The binder covers a surface of a nucleotidyltransferase domain-containing protein from Chloroflexota where a helix exposes aromatic side chains and a methionine, beside a short strand and loops carrying charged residues. The binder is a nanobody, and each chain is numbered sequentially, without an antibody numbering scheme. All structures and binding outcomes here come from computation rather than measurement.

Target sequence: MSRTVTMSDASRVAYWQQRQVEVKKRNQGLAKQARQDARQIAAFLAKHYGVQKVVLFGSLATGPFTADSDIDLAVAGLPVADFFQAYGELMALSDFIIDLKPLEKVDPHFYQRVMTQGEVIYEAIHSG

Starting nanobody: QVQLQESGGGLVQAGGSLRLSCAASAAVSSFNVVGWYRQAPGKERAAAAAAISGGITLAADSVKGRFTISRDNAKNTVYLQMNSLKPEDTAVYYCAATRKAGGYYKYWGQGTQVTVSS

The two are predicted to dock like this:
Amino acid sequence: MSRTVTMSDASRVAYWQQRQVEVKKRNQGLAKQARQDARQIAAFLAKHYGVQKVVLFGSLATGPFTADSDIDLAVAGLPVADFFQAYGELMALSDFIIDLKPLEKVDPHFYQRVMTQGEVIYEAIHSG
Amino acid sequence: QVQLQESGGGLVQAGGSLRLSCAASAAVSSFNVVGWYRQAPGKERAAAAAAISGGITLAADSVKGRFTISRDNAKNTVYLQMNSLKPEDTAVYYCAATRKAGGYYKYWGQGTQVTVSS
């Protein structure tokens, strides 16, 4: 990172443009890893807790995803009694911070936003 | 290292109220989940209430509608307001929090005794 180099106007634009390409590529790689982690988390919740639905939302779903972004997930069918334990286990599956919300407890406006803008990444066949 | 310290426990008659406090040595806003567990005599420790991001709170069915969890970021304190207390609420209450900062970290307080007399 060199912000003090004396450069022509054209050289300064080229330097800035290359930095933006590098940041975009890194963020795309982070988003790819985060989506892989989200799929692993959904599978874990389905297998170990029998959840009915997992919805990906937030910046991972709609962009942009960056190094400071959380993996935002909403879940249906995770009992309240299990939530604190499950949350702790999910954090071990990813280097990203997991933000897990129970669909049964969110307010109606948030619910509608998640269900319209989010991506269902797991849904149980029986409870569909 | 994050330290959690509970206070506000004690003896109360059935139907009464208590407010438990949990003072944290780090910013409460930095925790992913904060919550209260309790352990009654002869039983396993069980989650009573939790707060997560977005203003969402969770409560076990046995305390739903009676216990309310809240945060005070200015005081770095988490509260559990316990109303309409019953003898079966008698337990040691533990504050717990989780945080992701280069790794997963879970923190527990030392516990505070709540005793509800009939």

At the start, binder N32, V33, Y37, A96 and Y104 lie against the target helix, around F84, Y87 and M91. Binder S53 hydrogen-bonds to D99 and K101 on the target strand, and binder K100 to the backbone of target M91 and S94. Each variant makes changes to the incumbent, the best nanobody so far, and is compared with it.

With V33F+L58R, computed binding goes down. In the incumbent, V33 in CDR1 rests on target F84 and Y87, and L58 in CDR2 on target V80, F83 and K105. The variant cannot be placed reliably, but a ring may crowd the aromatics, and arginine would bring positive charge toward a lysine.

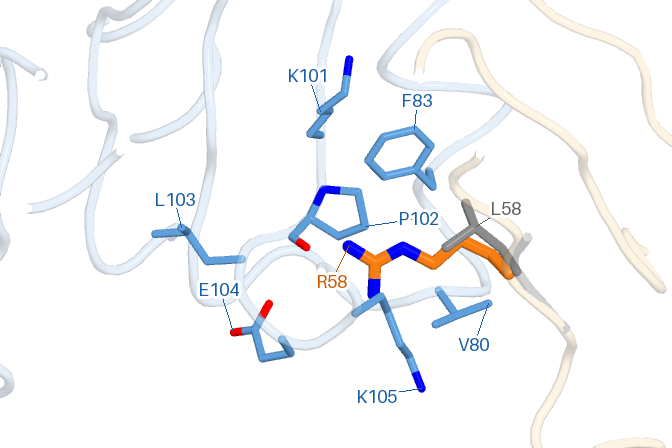
L58R is overlaid on the incumbent's pose near target V80, F83 and K105, with the old side chain gray, the new orange and target residues blue. Each close-up shows one of several predicted models, with close polar atoms joined by dashes; some don't hold up in repeat predictions, and the text doesn't count them.

I52M+G54Y+A96Q lowers computed binding and leaves the pose uncertain. Binder I52 and G54 sit by target K101, and binder A96 touches target F84. All three replacements reach farther, so crowding is plausible, though none can be singled out.

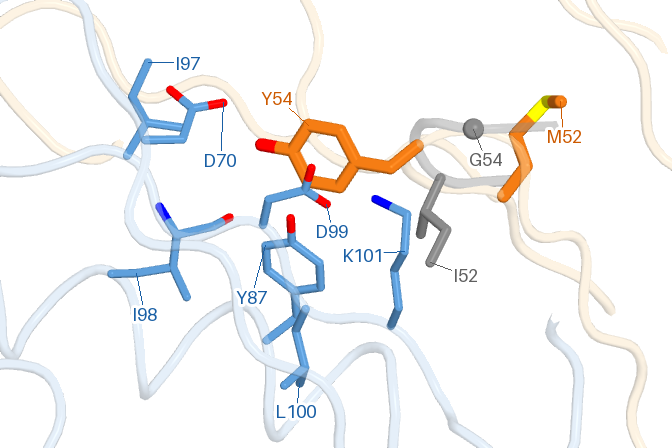
I52M+G54Y is overlaid on the incumbent's pose near target Y87, D99 and K101.

N32Q+I52V+T98L sends computed binding sharply up, and this variant becomes the incumbent. In CDR3, T98 only grazes target F84, whereas leucine packs against both F84 and Y87. Binder Q32 keeps target Y87 but loses M91, V52 keeps target F83 but loses K101, and binder I56 gains target K105. Covering two rings with a nonpolar side chain is a likely benefit, although the three changes are not tested separately.

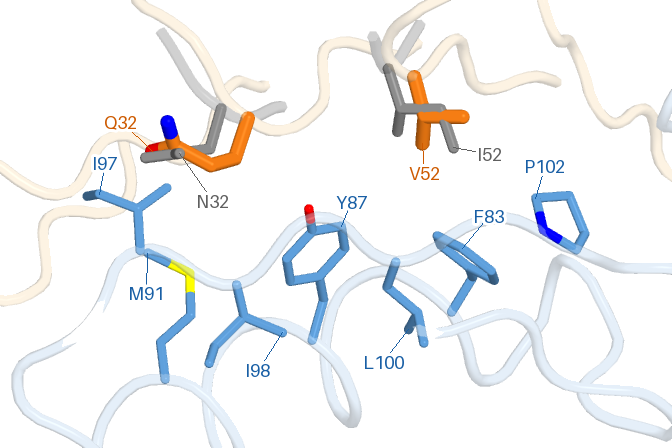
N32Q+I52V is shown with target F83, Y87 and M91.

Computed binding drops steeply with G35R+A50V+L98V. All three binder positions border target F84, with G35 just brushing it. No dependable pose emerges; arginine and the extra bulk at position 50 may leave that ring too little room, while valine at 98 has less reach than leucine.

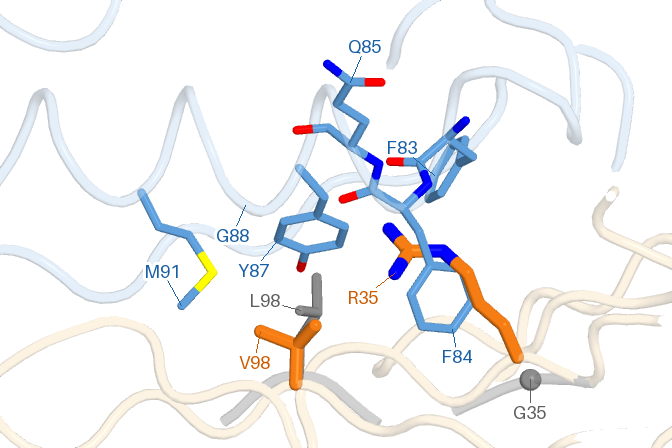
G35R+L98V is overlaid on the incumbent's pose near target F84 and Y87.

Under S53N+A96S+Y104L, computed binding goes down. Binder S53 hydrogen-bonds to target D99 and K101, but N53 has only a backbone bond to K101. Binder L104 retains target M91 and loses G88, while S96 puts a polar group against target F84. These costs may outweigh the packing gained elsewhere, such as binder Q32 on target I97.

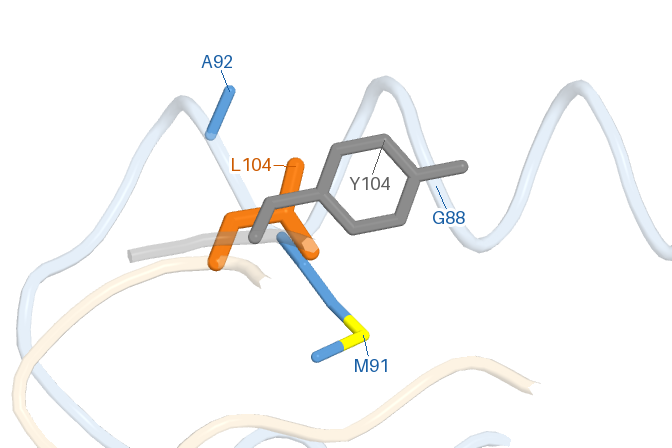
Y104L is shown with target G88, M91 and A92.

L58W+L98F+K100T brings a large fall in computed binding, with no trustworthy pose. Rings replace two leucines that fit against target V80, F83 and P102, and against target F84 and Y87, and may be too bulky. Threonine is also probably too short to reproduce the bonds from binder K100 to the target backbone.

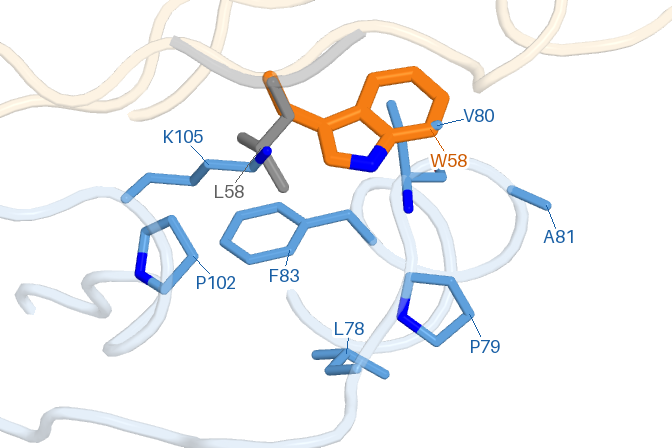
L58W is overlaid on the incumbent's pose near target V80, F83 and P102.

For Q32R+V52I+L98K, computed binding is far lower. The replaced residues all touch the target's aromatic cluster of F83, F84 and Y87. The new contacts are unresolved, but burying two positive charges there would probably be costly.

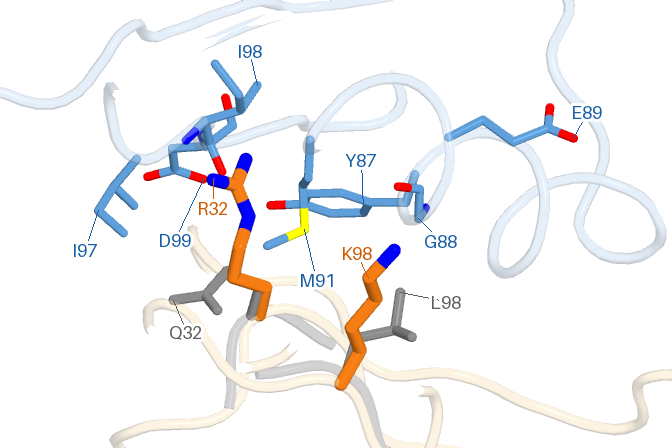
Q32R+L98K is overlaid on the incumbent's pose near target Y87, M91 and I97.

G35A+T57Y+Y104P raises computed binding and is carried forward. The added methyl of binder A35 packs on target F84, plausibly filling a small gap left by glycine. Neither Y57 nor P104 holds a steady contact, so the packing of binder Y104 on target G88 and M91 is given up. Meanwhile, binder Q32 gains hydrogen bonds to target Y87 and the backbone of target I98, so some benefit may be indirect.

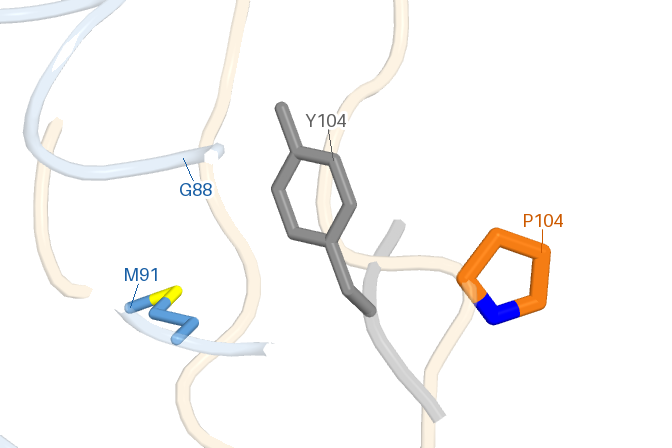
Y104P is shown with target G88 and M91.

With S53T+L98F+Y105H, computed binding falls sharply. In the incumbent, L98 nestles against target F84, Y87 and G88, Y105 touches target M91, and S53 makes a backbone hydrogen bond to target K101. The variant's placement is unclear, but a second loss involving L98F suggests that a rigid ring fits this spot poorly.

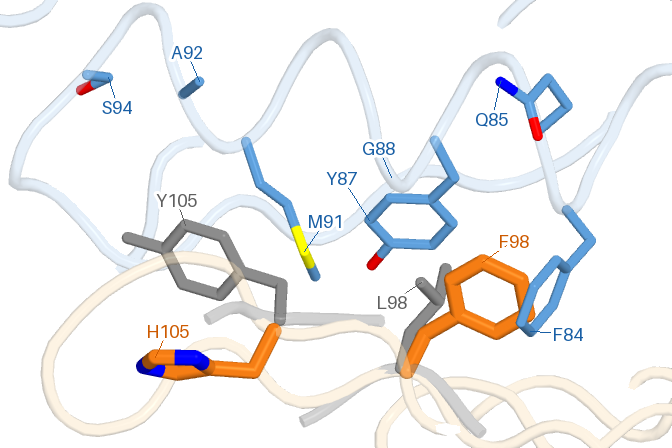
L98F+Y105H is overlaid on the incumbent's pose near target F84, Y87 and M91.

L98W+Y105F takes computed binding far down, and the nanobody adopts a different pose. Binder W98 lies on target M91 and I97, away from the leucine's site, while F105 scarcely reaches target D95 and lacks the tyrosine's contact with M91. Tryptophan may be too large for the original arrangement.

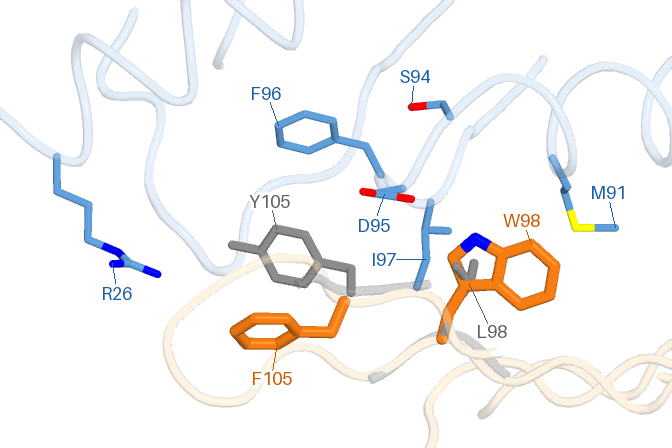
L98W+Y105F is shown near target M91, D95 and I97, with the old binder overlaid on the new pose.

A steep decline in computed binding follows L98R+Y105I. No reliable pose shows what becomes of the old helix contacts. Arginine would put a charge where leucine meets target F84 and Y87, the same difficulty inferred for lysine.

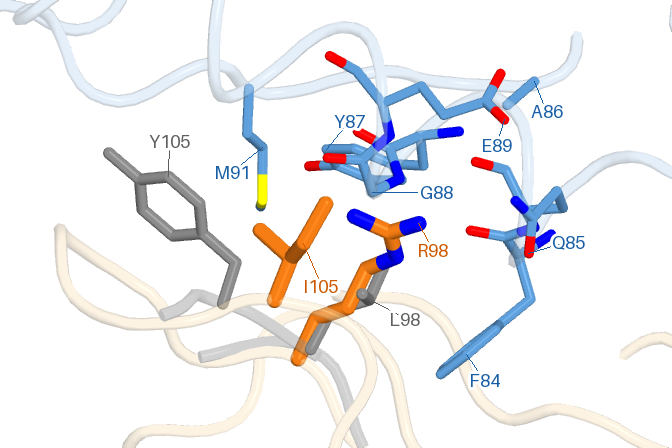
L98R+Y105I is overlaid on the incumbent's pose near target F84, Y87 and M91.

I56M+L58G+K100D greatly reduces computed binding. Binder M56 adds target V106, and D100 packs on target M91 and I97, which the incumbent's lysine only skims. However, G58 gives up nearly all the leucine's packing on target V80, F83 and K105, and binder Q32 loses both hydrogen bonds. The additions apparently cannot compensate.

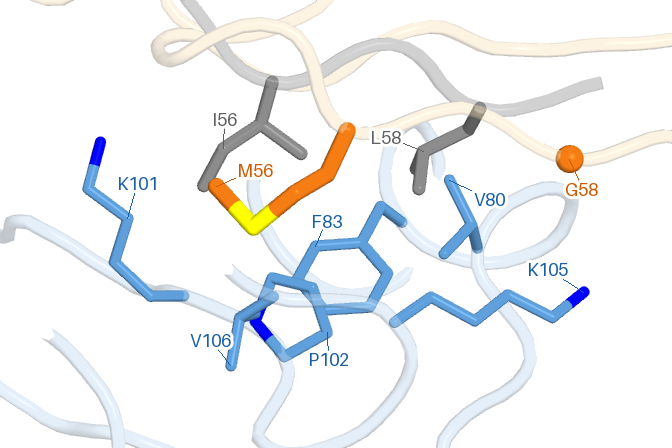
I56M+L58G is shown with target V80, F83, K105 and V106.

Computed binding goes down markedly with V33F+V52L+K100R. Binder F33 adds target F83, L52 adds target P102, and R100 settles on target I97. Yet binder A35 loses target F84, and S53 loses its backbone bond to target K101. Larger side chains may make contacts of their own while holding their neighbors away.

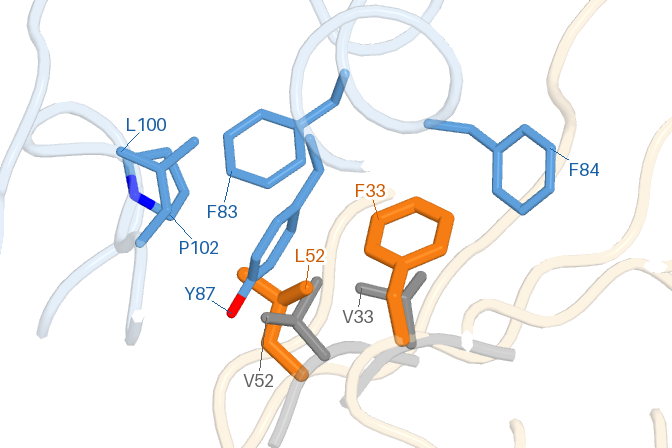
V33F+V52L is shown with target F83, F84, Y87 and P102.

Q32L+S53L moves computed binding down. Binder L32 still packs on target Y87 and M91, but cannot make the glutamine's hydrogen bonds. Binder L53 preserves the backbone bond to target K101, though its side chain is nonpolar. Both changes remove polar groups near the target strand, which may explain the loss.

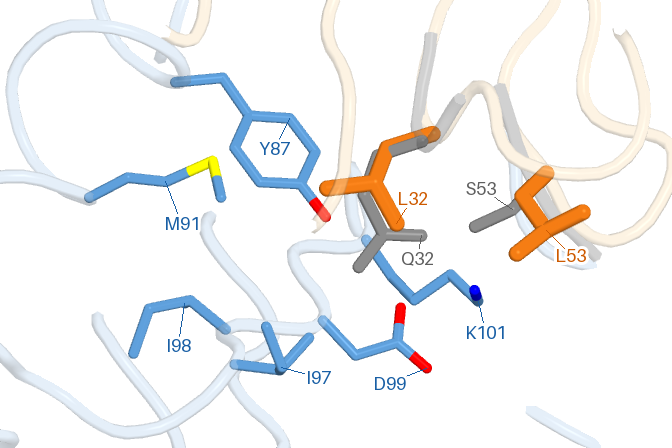
Q32L+S53L is shown with target Y87, I98, D99 and K101.

With V33A+Y105I, computed binding goes up, and the variant replaces the incumbent. Binder A33 keeps target F84 and Y87 despite its smaller size, and I105 extends the contact at target M91 to A92. Binder V52 now reaches target Y87 and L58 reaches target P102, suggesting a closer fit, although Q32 loses its hydrogen bonds. The presence of Y105I here points to L98R as the likelier cause of their earlier joint loss.

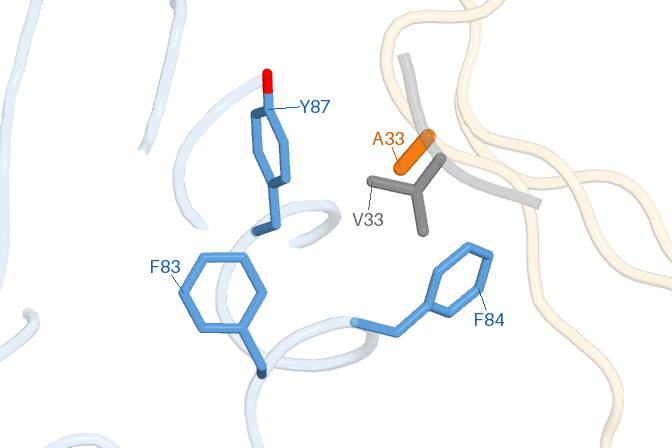
V33A is shown with target F83, F84 and Y87.

The best design overall carries N32Q+V33A+G35A+I52V+T57Y+T98L+Y104P+Y105I. Its interface is confidently modelled, and its computed binding is far above that of the start.

Final nanobody: QVQLQESGGGLVQAGGSLRLSCAASAAVSSFQAVAWYRQAPGKERAAAAAAVSGGIYLAADSVKGRFTISRDNAKNTVYLQMNSLKPEDTAVYYCAALRKAGGPIKYWGQGTQVTVSS

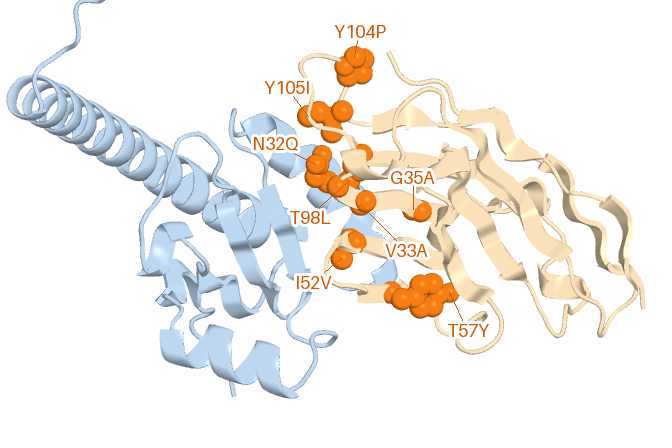
The whole final complex shows the target in pale blue and the binder in pale orange, with side chains that differ from the start as orange spheres.

The predictions favor a closely fitted nonpolar surface over target F83, F84, Y87 and M91. On the binder, this means leucine at 98 against the helix, leucine at 58 by target V80 and F83, alanines at 33, 35 and 96 around target F84, valine at 52 and isoleucine at 105. At the polar margin, they favor binder S53 facing target D99 and K101, K100 reaching the target backbone, and Q32, whose hydrogen bonds appear dispensable. They disfavor variants with rings or charges at binder 58 or 98, shortened side chains at either position, or bulk at 33 and 35. Because the changes come in groups, each preference is an inference, but together they suggest that matching side-chain size to the available space matters more here than adding hydrophobic bulk.